# Mutating an antibody Fv against a DUF4286 family protein

The target is a DUF4286 family protein from Flavobacteriaceae.

Target sequence: MQKFGYSFPIDPEKVEDWLNFVKEIKHNRSEEFSQMHARIGVYKESWYLQQRNNTYEVVVYTEAESENFMLNFKNDHSDFSNWFRAQVAKFQTIDLDTEIEMPQLVLDWNS

Starting Fv, numbered sequentially along its heavy (H:) and light (L:) chains: VH: QVQLQESGPGLVKPSETLSLTCTVSGGSFGLQYYSWIRQPPGKGLEWIGYIFFKTLNDYNPSLKSRVTISVDTSKKQFSLKLSSVTAADTAVYYCARNMFGSSPGKFEIWGQGTMVTVSS VL: QSALTQPASVSGSPGQSITISCTGTSSEVKNFDSVSWYQQHPGKAPKFMIYDVSNRPSGVSNRFSGSKSGNTASLTISGLQAEDEADYYCSSELKGDTVAFGGGTKLTVL

This is the structural model for those sequences.
């Protein structure tokens, strides 16, 4: 099992729409969300919304079998995964044609 | 230290709307889960619902058709409206704030409660 | 039927240990990793005692401990004191991201 963290900024005017996307997953599509995570090898995932003055950032923590979960997600062609990727594309301010470097784990402490 | 205080009318007539406000003081309002919980006299606690950033919410299914929870960040307040009240809605109403960084339902900070009686 | 079931009352003598149970009796209970416990004295707001089964918030005595087995969570109070006489509530998340409280347990210290 490996640990991954990443974040992306979200436009303030899109925060409500992003939270409605979260609500749709929680209320109507939770089983499909779980099935997608199982197929791509993700065991745990947490989403956080952080406000810094006038800016907002989504922070994601993922525990997965390996970094292959990202490739597995790109290659998962279920109707749900296609919908999910389309939704995520609405909220990221990052150019999706640009290669995104994942954050590097630099301290892994356990009690 | 953060404090929560309920306010609103202590007496509401049947069929009318119960309206309460919770004011947060002693710290930032922030991005937090805020909840309403009630307790009828001599009975147990009943969760009503939560709100996060005026958008993300869930309500007790038994109350959902009558409940609205809203936020006013500039006033550091969140509010409860419960429509079409009956005597069964007589209770002490508490507001609560969730433990930081956790899923909803971990009520770390509570107001002192306000009694609302539904009577003609 | 309530989603969470607690005994109506328990009693113990000063210095003893007692256990209060909370059983998930509905398929609506999401899982028992999110069980919290609250203490309420008469006329007072509930106090946050235990979260996520076994974690104590800052300022809560280590005489209070939590555990679970299967679909039953337990609050154990060791070295029972007169001030522990109160009502105790468990809570848990349900499916659909809602929350339920148990019916409450009155603890009497004899």
């Amino acid at each position: 099992m490996q640990k991954f963290g990443y974040s992306f900024p979200i436009d303030p005017e899109k925060v409500e729409d992003w939270l409605n996307f979260v609500k749709e997953i929680k209320h109507n599509r939770s089983e499909e969300f779980s099935q997608m995570h199982a197929r791509i090898g993700v065991y745990k995932e947490s989403w956080y919304l952080q406000q810094r003055n006038n800016t907002y950032e989504v922070v994601v923590y993922t525990e997965a079998e390996s970094e292959n979960f990202m490739l597995n997600f790109k290659n998962d062609h279920s109707d749900f995964s296609n919908w999910f990727r389309a939704q995520v594309a609405k909220f990221q301010t990052i150019d999706l044609d640009t290669e995104i470097e994942m954050p590097q784990l630099v301290l892994d402490w356990n009690s | 230290q953060v404090q929560l205080q309920e306010s609103g009318p202590g007496l509401v007539k049947p069929s009318e709307t119960l309206s309460l406000t919770c004011t947060v003081s002693g710290g930032s309002f922030g991005l937090q889960y805020y909840s309403w919980i009630r307790q009828p006299p001599g009975k147990g606690l009943e969760w009503i619902g939560y709100i996060f950033f005026k958008t993300l919410n869930d309500y007790n299914p038994s109350l959902k058709s009558r409940v609205t929870i809203s936020v006013d960040t500039s006033k550091k307040q969140f509010s409860l409206k419960l429509s079409s009240v009956t005597a069964a809605d007589t209770a002490v109403y508490y507001c609560a704030r969730n433990m930081f960084g956790s899923s909803p339902g971990k009520f770390e900070i509570w107001g002192q409660g306000t009694m609302v009686t539904v009577s003609s | 039927q309530s989603a969470l079931t607690q005994p109506a009352s328990v009693s113990g003598s000063p210095g003893q240990s007692i256990t209060i149970s909370c059983t998930g009796t509905s398929s609506e209970v999401k899982n028992f990793d999110s069980v919290s416990w609250y203490q309420q004295h008469p006329g007072k707001a509930p106090k946050f005692m235990i979260y996520d089964v076994s974690n104590r918030p800052s300022g809560v005595s280590n005489r209070f401990s939590g555990s679970k087995s299967g679909n039953t969570a337990s609050l154990t109070i060791s070295g029972l004191q007169a001030e522990d006489e109160a009502d105790y509530y468990c809570s848990s998340e349900l499916k659909g991201d809602t929350v339920a409280f148990g019916g409450g347990t009155k603890l009497t210290v004899l």

The structures and binding effects described here, however plausible, were computed and not measured.

## The heavy-chain loops

The first mutant was H:L31D. In the starting design, which served as the initial reference, H:Leu31 of CDR-H1 rested on the target's strand residues Leu49, Gln51 and Tyr56 (target residues carry no prefix). The mutant was predicted to bind more weakly. Aspartate only grazed Gln51 and Tyr56, although H:Phe52 picked up the contact with Leu49. A short, charged side chain was probably a poor cover for this partly nonpolar patch.

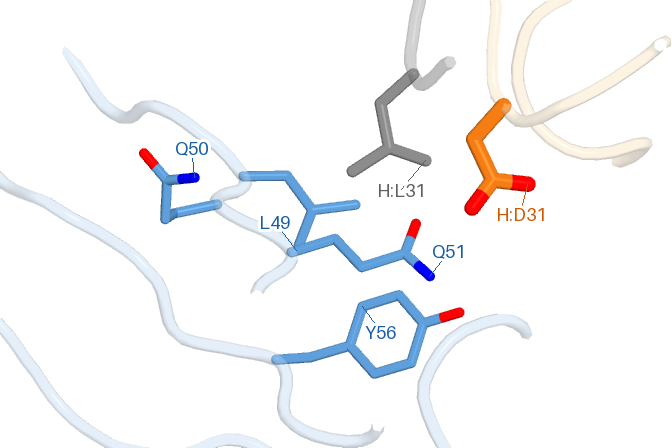
H:L31D beside the target's Leu49, Gln50, Gln51 and Tyr56, with the old side chain in gray, the new one in orange and target residues in blue. The close-ups each come from a single predicted structure, whose polar contacts are dashed; the text goes by what most predictions agree on, which may be fewer bonds.

H:Y50E replaced a CDR-H2 tyrosine that hydrogen-bonded to Lys26 on the target's helical surface. The ranking hardly moved, and the reference stayed. Glutamate might have paired with the lysine, but it found no stable partner. Nearby, H:Thr55 gained hydrogen bonds to Asn20 and Lys23, and H:Leu56 reached Val22. Either the tyrosine's bond was worth little or these adjustments made up for it.

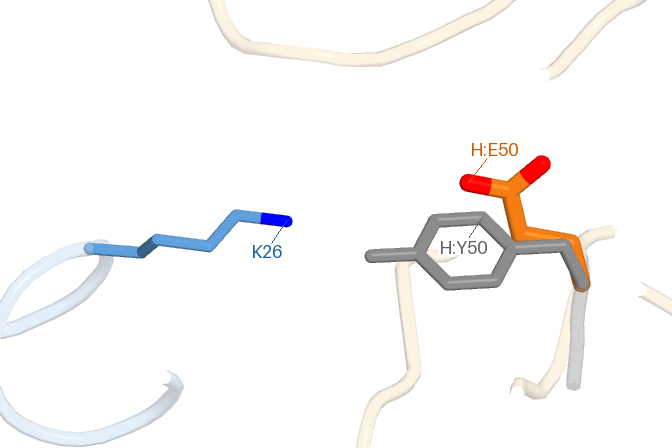
H:Y50E shown with the target's Lys26.

Next came H:L31I + H:N57D + H:G101T. Besides the leucine on the strands, this changed an asparagine hydrogen-bonded to Lys23 and a CDR-H3 glycine that brushed Tyr48. Predicted binding was essentially unchanged, so none was kept. Isoleucine held on to Leu49 and Tyr56, while H:Thr101 made no lasting contact. H:Asp57 formed a salt bridge with Lys23 and a backbone hydrogen bond to His27, but H:Asp58 lost its own bond to that histidine. Gains and losses may have cancelled.

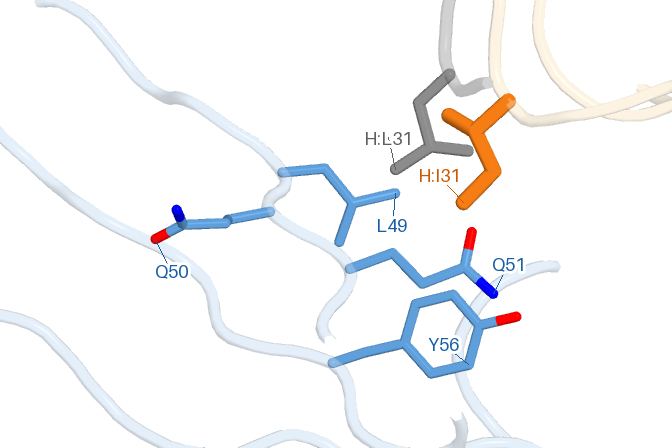
H:L31I shown with the target's Leu49, Gln50, Gln51 and Tyr56.

H:L31Y + H:N57Q put larger side chains in place of the same leucine and the asparagine bonded to Lys23. This mutant ranked worse. Tyrosine kept the strand contacts and extended to Val15, which H:Phe53 no longer touched. Glutamine merely skimmed Lys23 and His27. The ring may have displaced its neighbor, or the lost hydrogen bond may have mattered; the pair did not separate these possibilities.

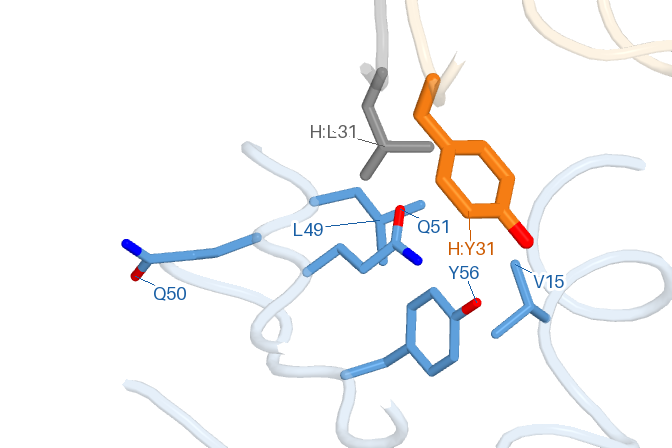
H:L31Y shown with the target's Val15, Leu49, Gln50, Gln51 and Tyr56.

H:T55A trimmed a CDR-H2 threonine that lay against Leu19 and Asn20. The modelled interface was about as good as before, and the reference was retained. Alanine sat against Glu16 instead, and H:Leu56 took over the contact with Leu19. With a neighbor able to fill in, the threonine seemed dispensable in this setting.

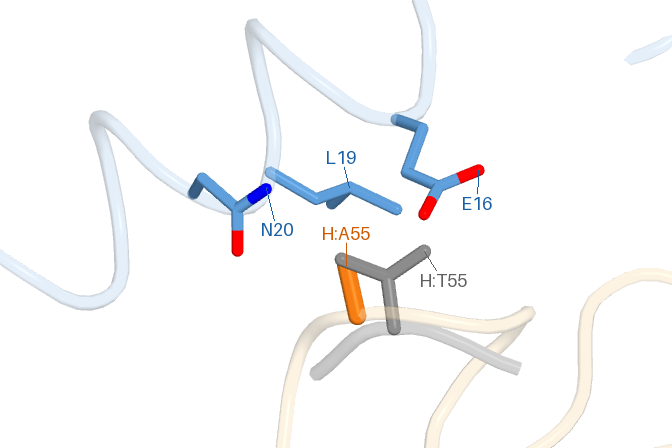
H:T55A shown with the target's Glu16, Leu19 and Asn20.

In H:Y50M + H:G101E, the tyrosine bonded to Lys26 and the glycine near Tyr48 were both replaced. The combination was computed to be unfavorable. Neither new side chain settled on the target, and H:Thr55 lost Leu19. Since H:Y50E had removed the same hydrogen bond without a penalty, that loss alone was an unlikely explanation. An unpartnered charge at H:101, or the loss of glycine's flexibility, may have contributed.

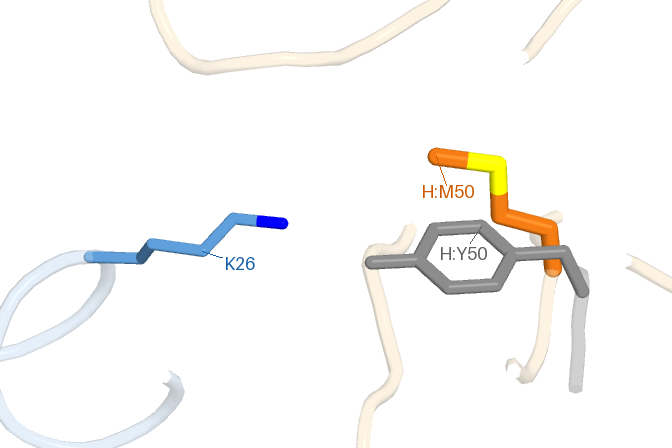
H:Y50M shown with the target's Lys26.

H:L31I + H:D58R paired isoleucine on the strands with a charge reversal at H:Asp58, which had leaned on His27 and hydrogen-bonded to it. Predicted binding was weaker. Isoleucine preserved the leucine's contacts. Arginine still touched His27, but it lost the hydrogen bond and brought a positive charge close to Lys23. That repulsion was the likelier culprit, particularly as isoleucine had already appeared in a neutral mutant.

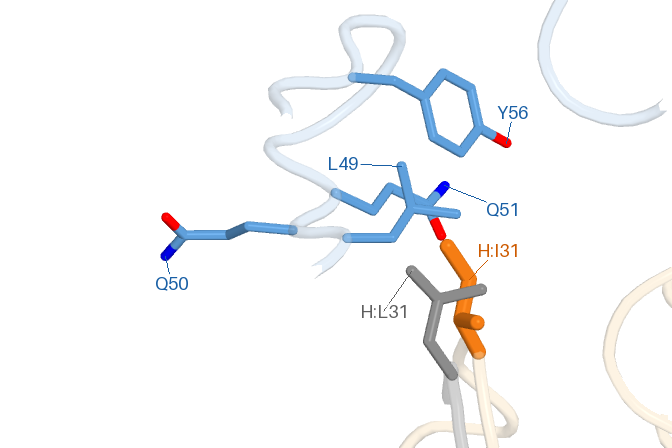
The H:L31I mutation of this pair, shown with the target's Leu49, Gln50, Gln51 and Tyr56.

H:L31R tested a long, positively charged side chain where leucine met Leu49, Gln51 and Tyr56. It ranked below the reference. The complex could not be modelled with confidence, so there were no reliable new contacts to inspect. Together with the aspartate result, this suggested that the patch tolerated charge of either sign poorly.

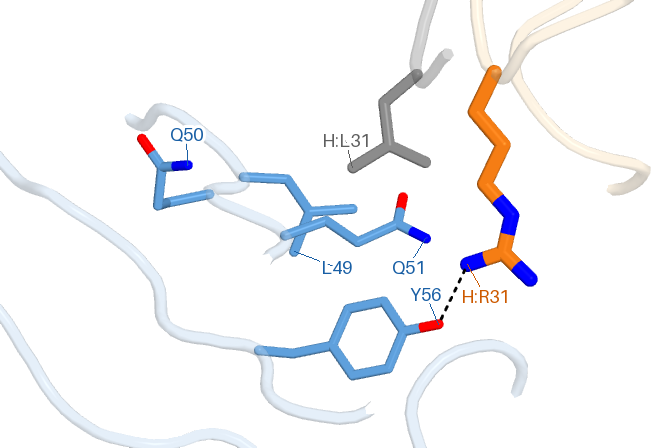
H:L31R shown with the target's Leu49, Gln50, Gln51 and Tyr56.

H:K54Y + H:G101W introduced aromatic rings in place of a lysine salt-bridged to Glu16 and the glycine that brushed Tyr48. The modelled interface deteriorated. Tyrosine lay against Glu16 but could not supply the complementary charge, and tryptophan found no regular contact with the target. Losing the salt bridge was a plausible cost, though the bulk added to CDR-H3 could also have been responsible.

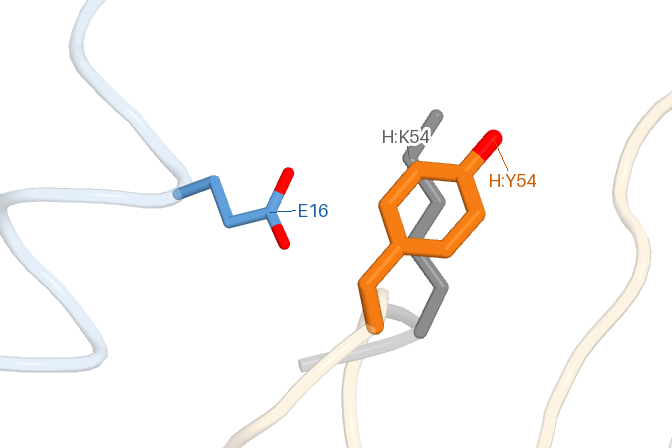
H:K54Y shown with the target's Glu16.

## Around His27 and Glu16

H:D58E + L:G96N lengthened the acid bonded to His27 and changed a CDR-L3 glycine that had no consistent target contact. The mutant ranked level with the reference, which therefore remained the starting design. Glutamate reproduced both the packing and the hydrogen bond at His27, while asparagine stayed unengaged. The site appeared to accept either length of acidic side chain.

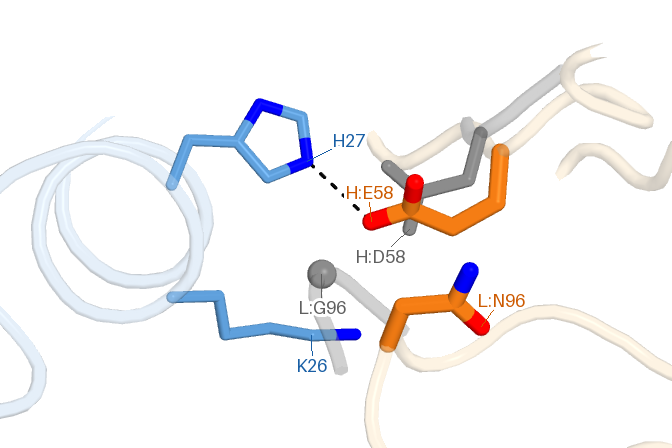
H:D58E + L:G96N shown with the target's Lys26 and His27.

H:F53H changed the phenylalanine that covered Val15, Glu16 and Leu19. This mutant was predicted to bind more tightly and became the reference. Histidine still pressed against Glu16 and Leu19, and it added a hydrogen bond to Glu16. H:Thr55 also bonded to that glutamate, and H:Leu56 replaced it on Leu19, while H:Tyr50 lost its bond to Lys26.

As this was a single mutation, the gain could be assigned to it. The likely reason was the mixed character of the site: an imidazole offers a flat face to a leucine and an NH to a carboxylate, whereas a phenyl ring has no such donor.

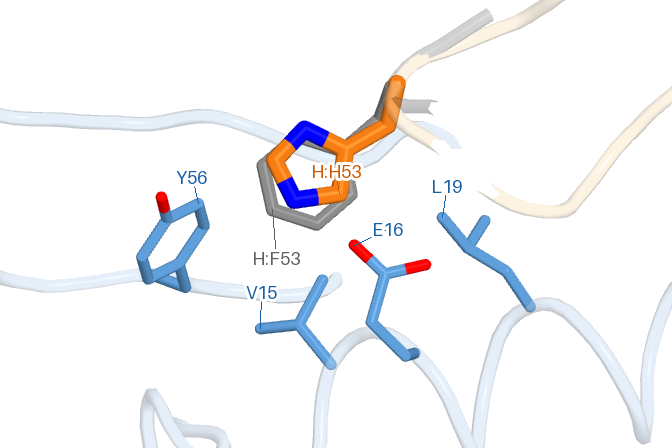
H:F53H shown with the target's Val15, Glu16, Leu19 and Tyr56.

On that background came H:T55S + H:L56I + H:D58E. The threonine now touched Glu16 and bonded to it through both backbone and side chain. The leucine lay on Leu19, Val22 and Lys23, and the aspartate held His27. The modelled interface improved, and all three mutations were carried forward.

Serine kept the bonds to Glu16, isoleucine shifted onto Glu16 and Leu19, and glutamate maintained the hold on His27. H:His53 gained contact with Val15 and Tyr56, including a hydrogen bond to the latter, although H:Asn57 lost a hydrogen bond to Lys23. The loop may have seated better around the histidine, but no single mutation could be credited.

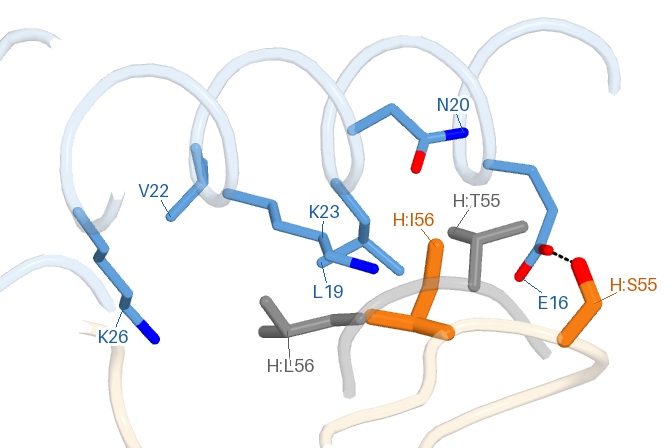
H:L56I and H:T55S shown with the target's Glu16, Leu19, Asn20, Val22, Lys23 and Lys26.

L:G96Y + L:D97E altered adjacent CDR-L3 residues. In the current reference, the glycine's backbone hydrogen-bonded to His27, and the aspartate lay against Lys26 in a salt bridge. Predicted binding was stronger, making this the new reference.

Tyrosine packed against His27. Glutamate kept the Lys26 salt bridge and also reached His27, touching it and forming a hydrogen bond. H:Glu58 traded its bond to His27 for a salt bridge with Lys23, while H:Lys54 lost a backbone bond to Glu16. Both helical lysines now had acidic partners and His27 was more fully covered, which probably explained the pair's joint benefit.

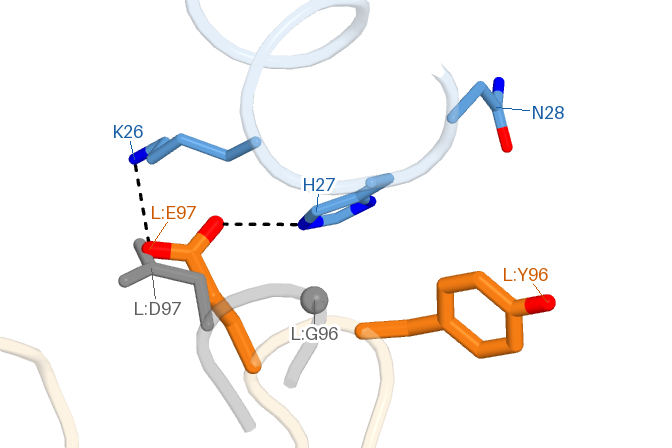
L:D97E and L:G96Y shown with the target's Lys26, His27 and Asn28.

## The middle of CDR-H2

H:S55G + H:N57T + L:E28D changed the serine bonded to Glu16, the asparagine with a backbone hydrogen bond to Lys23, and a CDR-L1 glutamate with no settled target contact. The mutant ranked worse and was dropped. Threonine kept the backbone bond, and L:Asp28 remained uninvolved. Glycine, however, scarcely reached Glu16, and H:His53 lost its hydrogen bonds to Glu16 and Tyr56. Alanine had been tolerated at H:55 before the histidine arrived, so the serine may have mattered specifically as support for this newer network.

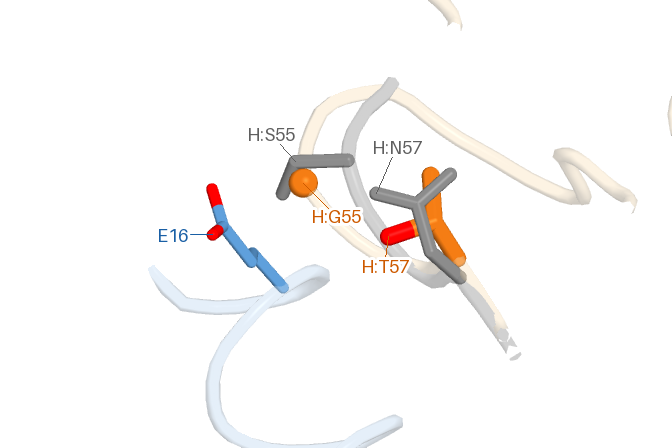
H:S55G and H:N57T shown with the target's Glu16.

H:I56F + H:N57T + L:V53A replaced the isoleucine on Glu16 and Leu19, the same asparagine bonded to Lys23, and a CDR-L2 valine that did not engage the target. The set was computed to be unfavorable and was not kept. Phenylalanine touched Leu19 and Lys23 but left Glu16, threonine again preserved the backbone bond, and alanine made no persistent contact. Farther away, L:Glu97 lost its hold on His27. The larger ring may have shifted the binder, although H:N57T, shared with the previous mutant, could have contributed to both declines.

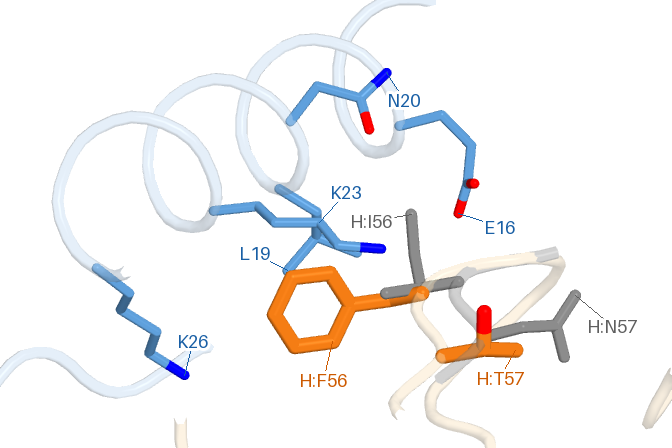
H:I56F and H:N57T shown with the target's Glu16, Leu19, Asn20, Lys23 and Lys26.

## The interface as a whole

The best design carried H:F53H + H:T55S + H:L56I + H:D58E + L:G96Y + L:D97E. It ranked far better than the start, and its interface was predicted with confidence.

Final sequences: VH: QVQLQESGPGLVKPSETLSLTCTVSGGSFGLQYYSWIRQPPGKGLEWIGYIFHKSINEYNPSLKSRVTISVDTSKKQFSLKLSSVTAADTAVYYCARNMFGSSPGKFEIWGQGTMVTVSS VL: QSALTQPASVSGSPGQSITISCTGTSSEVKNFDSVSWYQQHPGKAPKFMIYDVSNRPSGVSNRFSGSKSGNTASLTISGLQAEDEADYYCSSELKYETVAFGGGTKLTVL

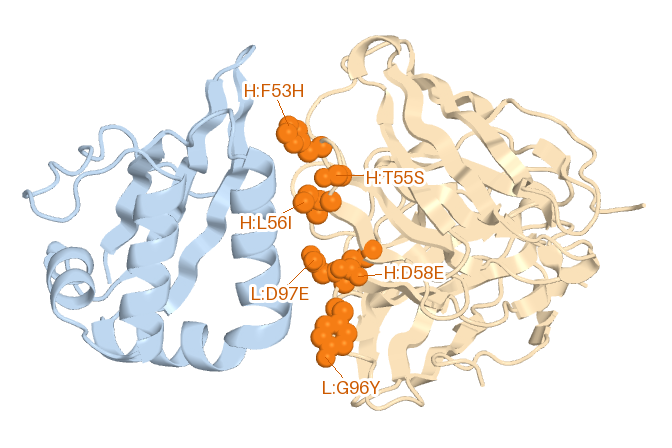
The final complex, with the target in pale blue, the binder in pale orange and the side chains that differ from the start as orange spheres.

The predictions favored a binder that engaged the target's helical surface mainly through CDR-H2. Around Glu16, they preferred hydrogen-bond donors: histidine at H:53, which also reached Tyr56, with serine at H:55 and the original lysine at H:54 alongside. Leu19 suited nonpolar cover from H:Phe52 and H:Ile56, and the strand patch around Leu49 suited a medium-sized aliphatic residue at H:31.

Farther along, the models favored acids at H:58 and L:97, facing Lys23 and Lys26, and an aromatic ring at L:96 against His27. H:Asn57 added a backbone bond to Lys23.

The clearest thing to avoid, by these predictions, was charge at H:31. Evidence from combined mutations also argued against a positive residue at H:58, tyrosine at H:31 or H:54, glycine at H:55 and phenylalanine at H:56. Larger side chains at H:101 never found a stable target contact and brought no predicted gain.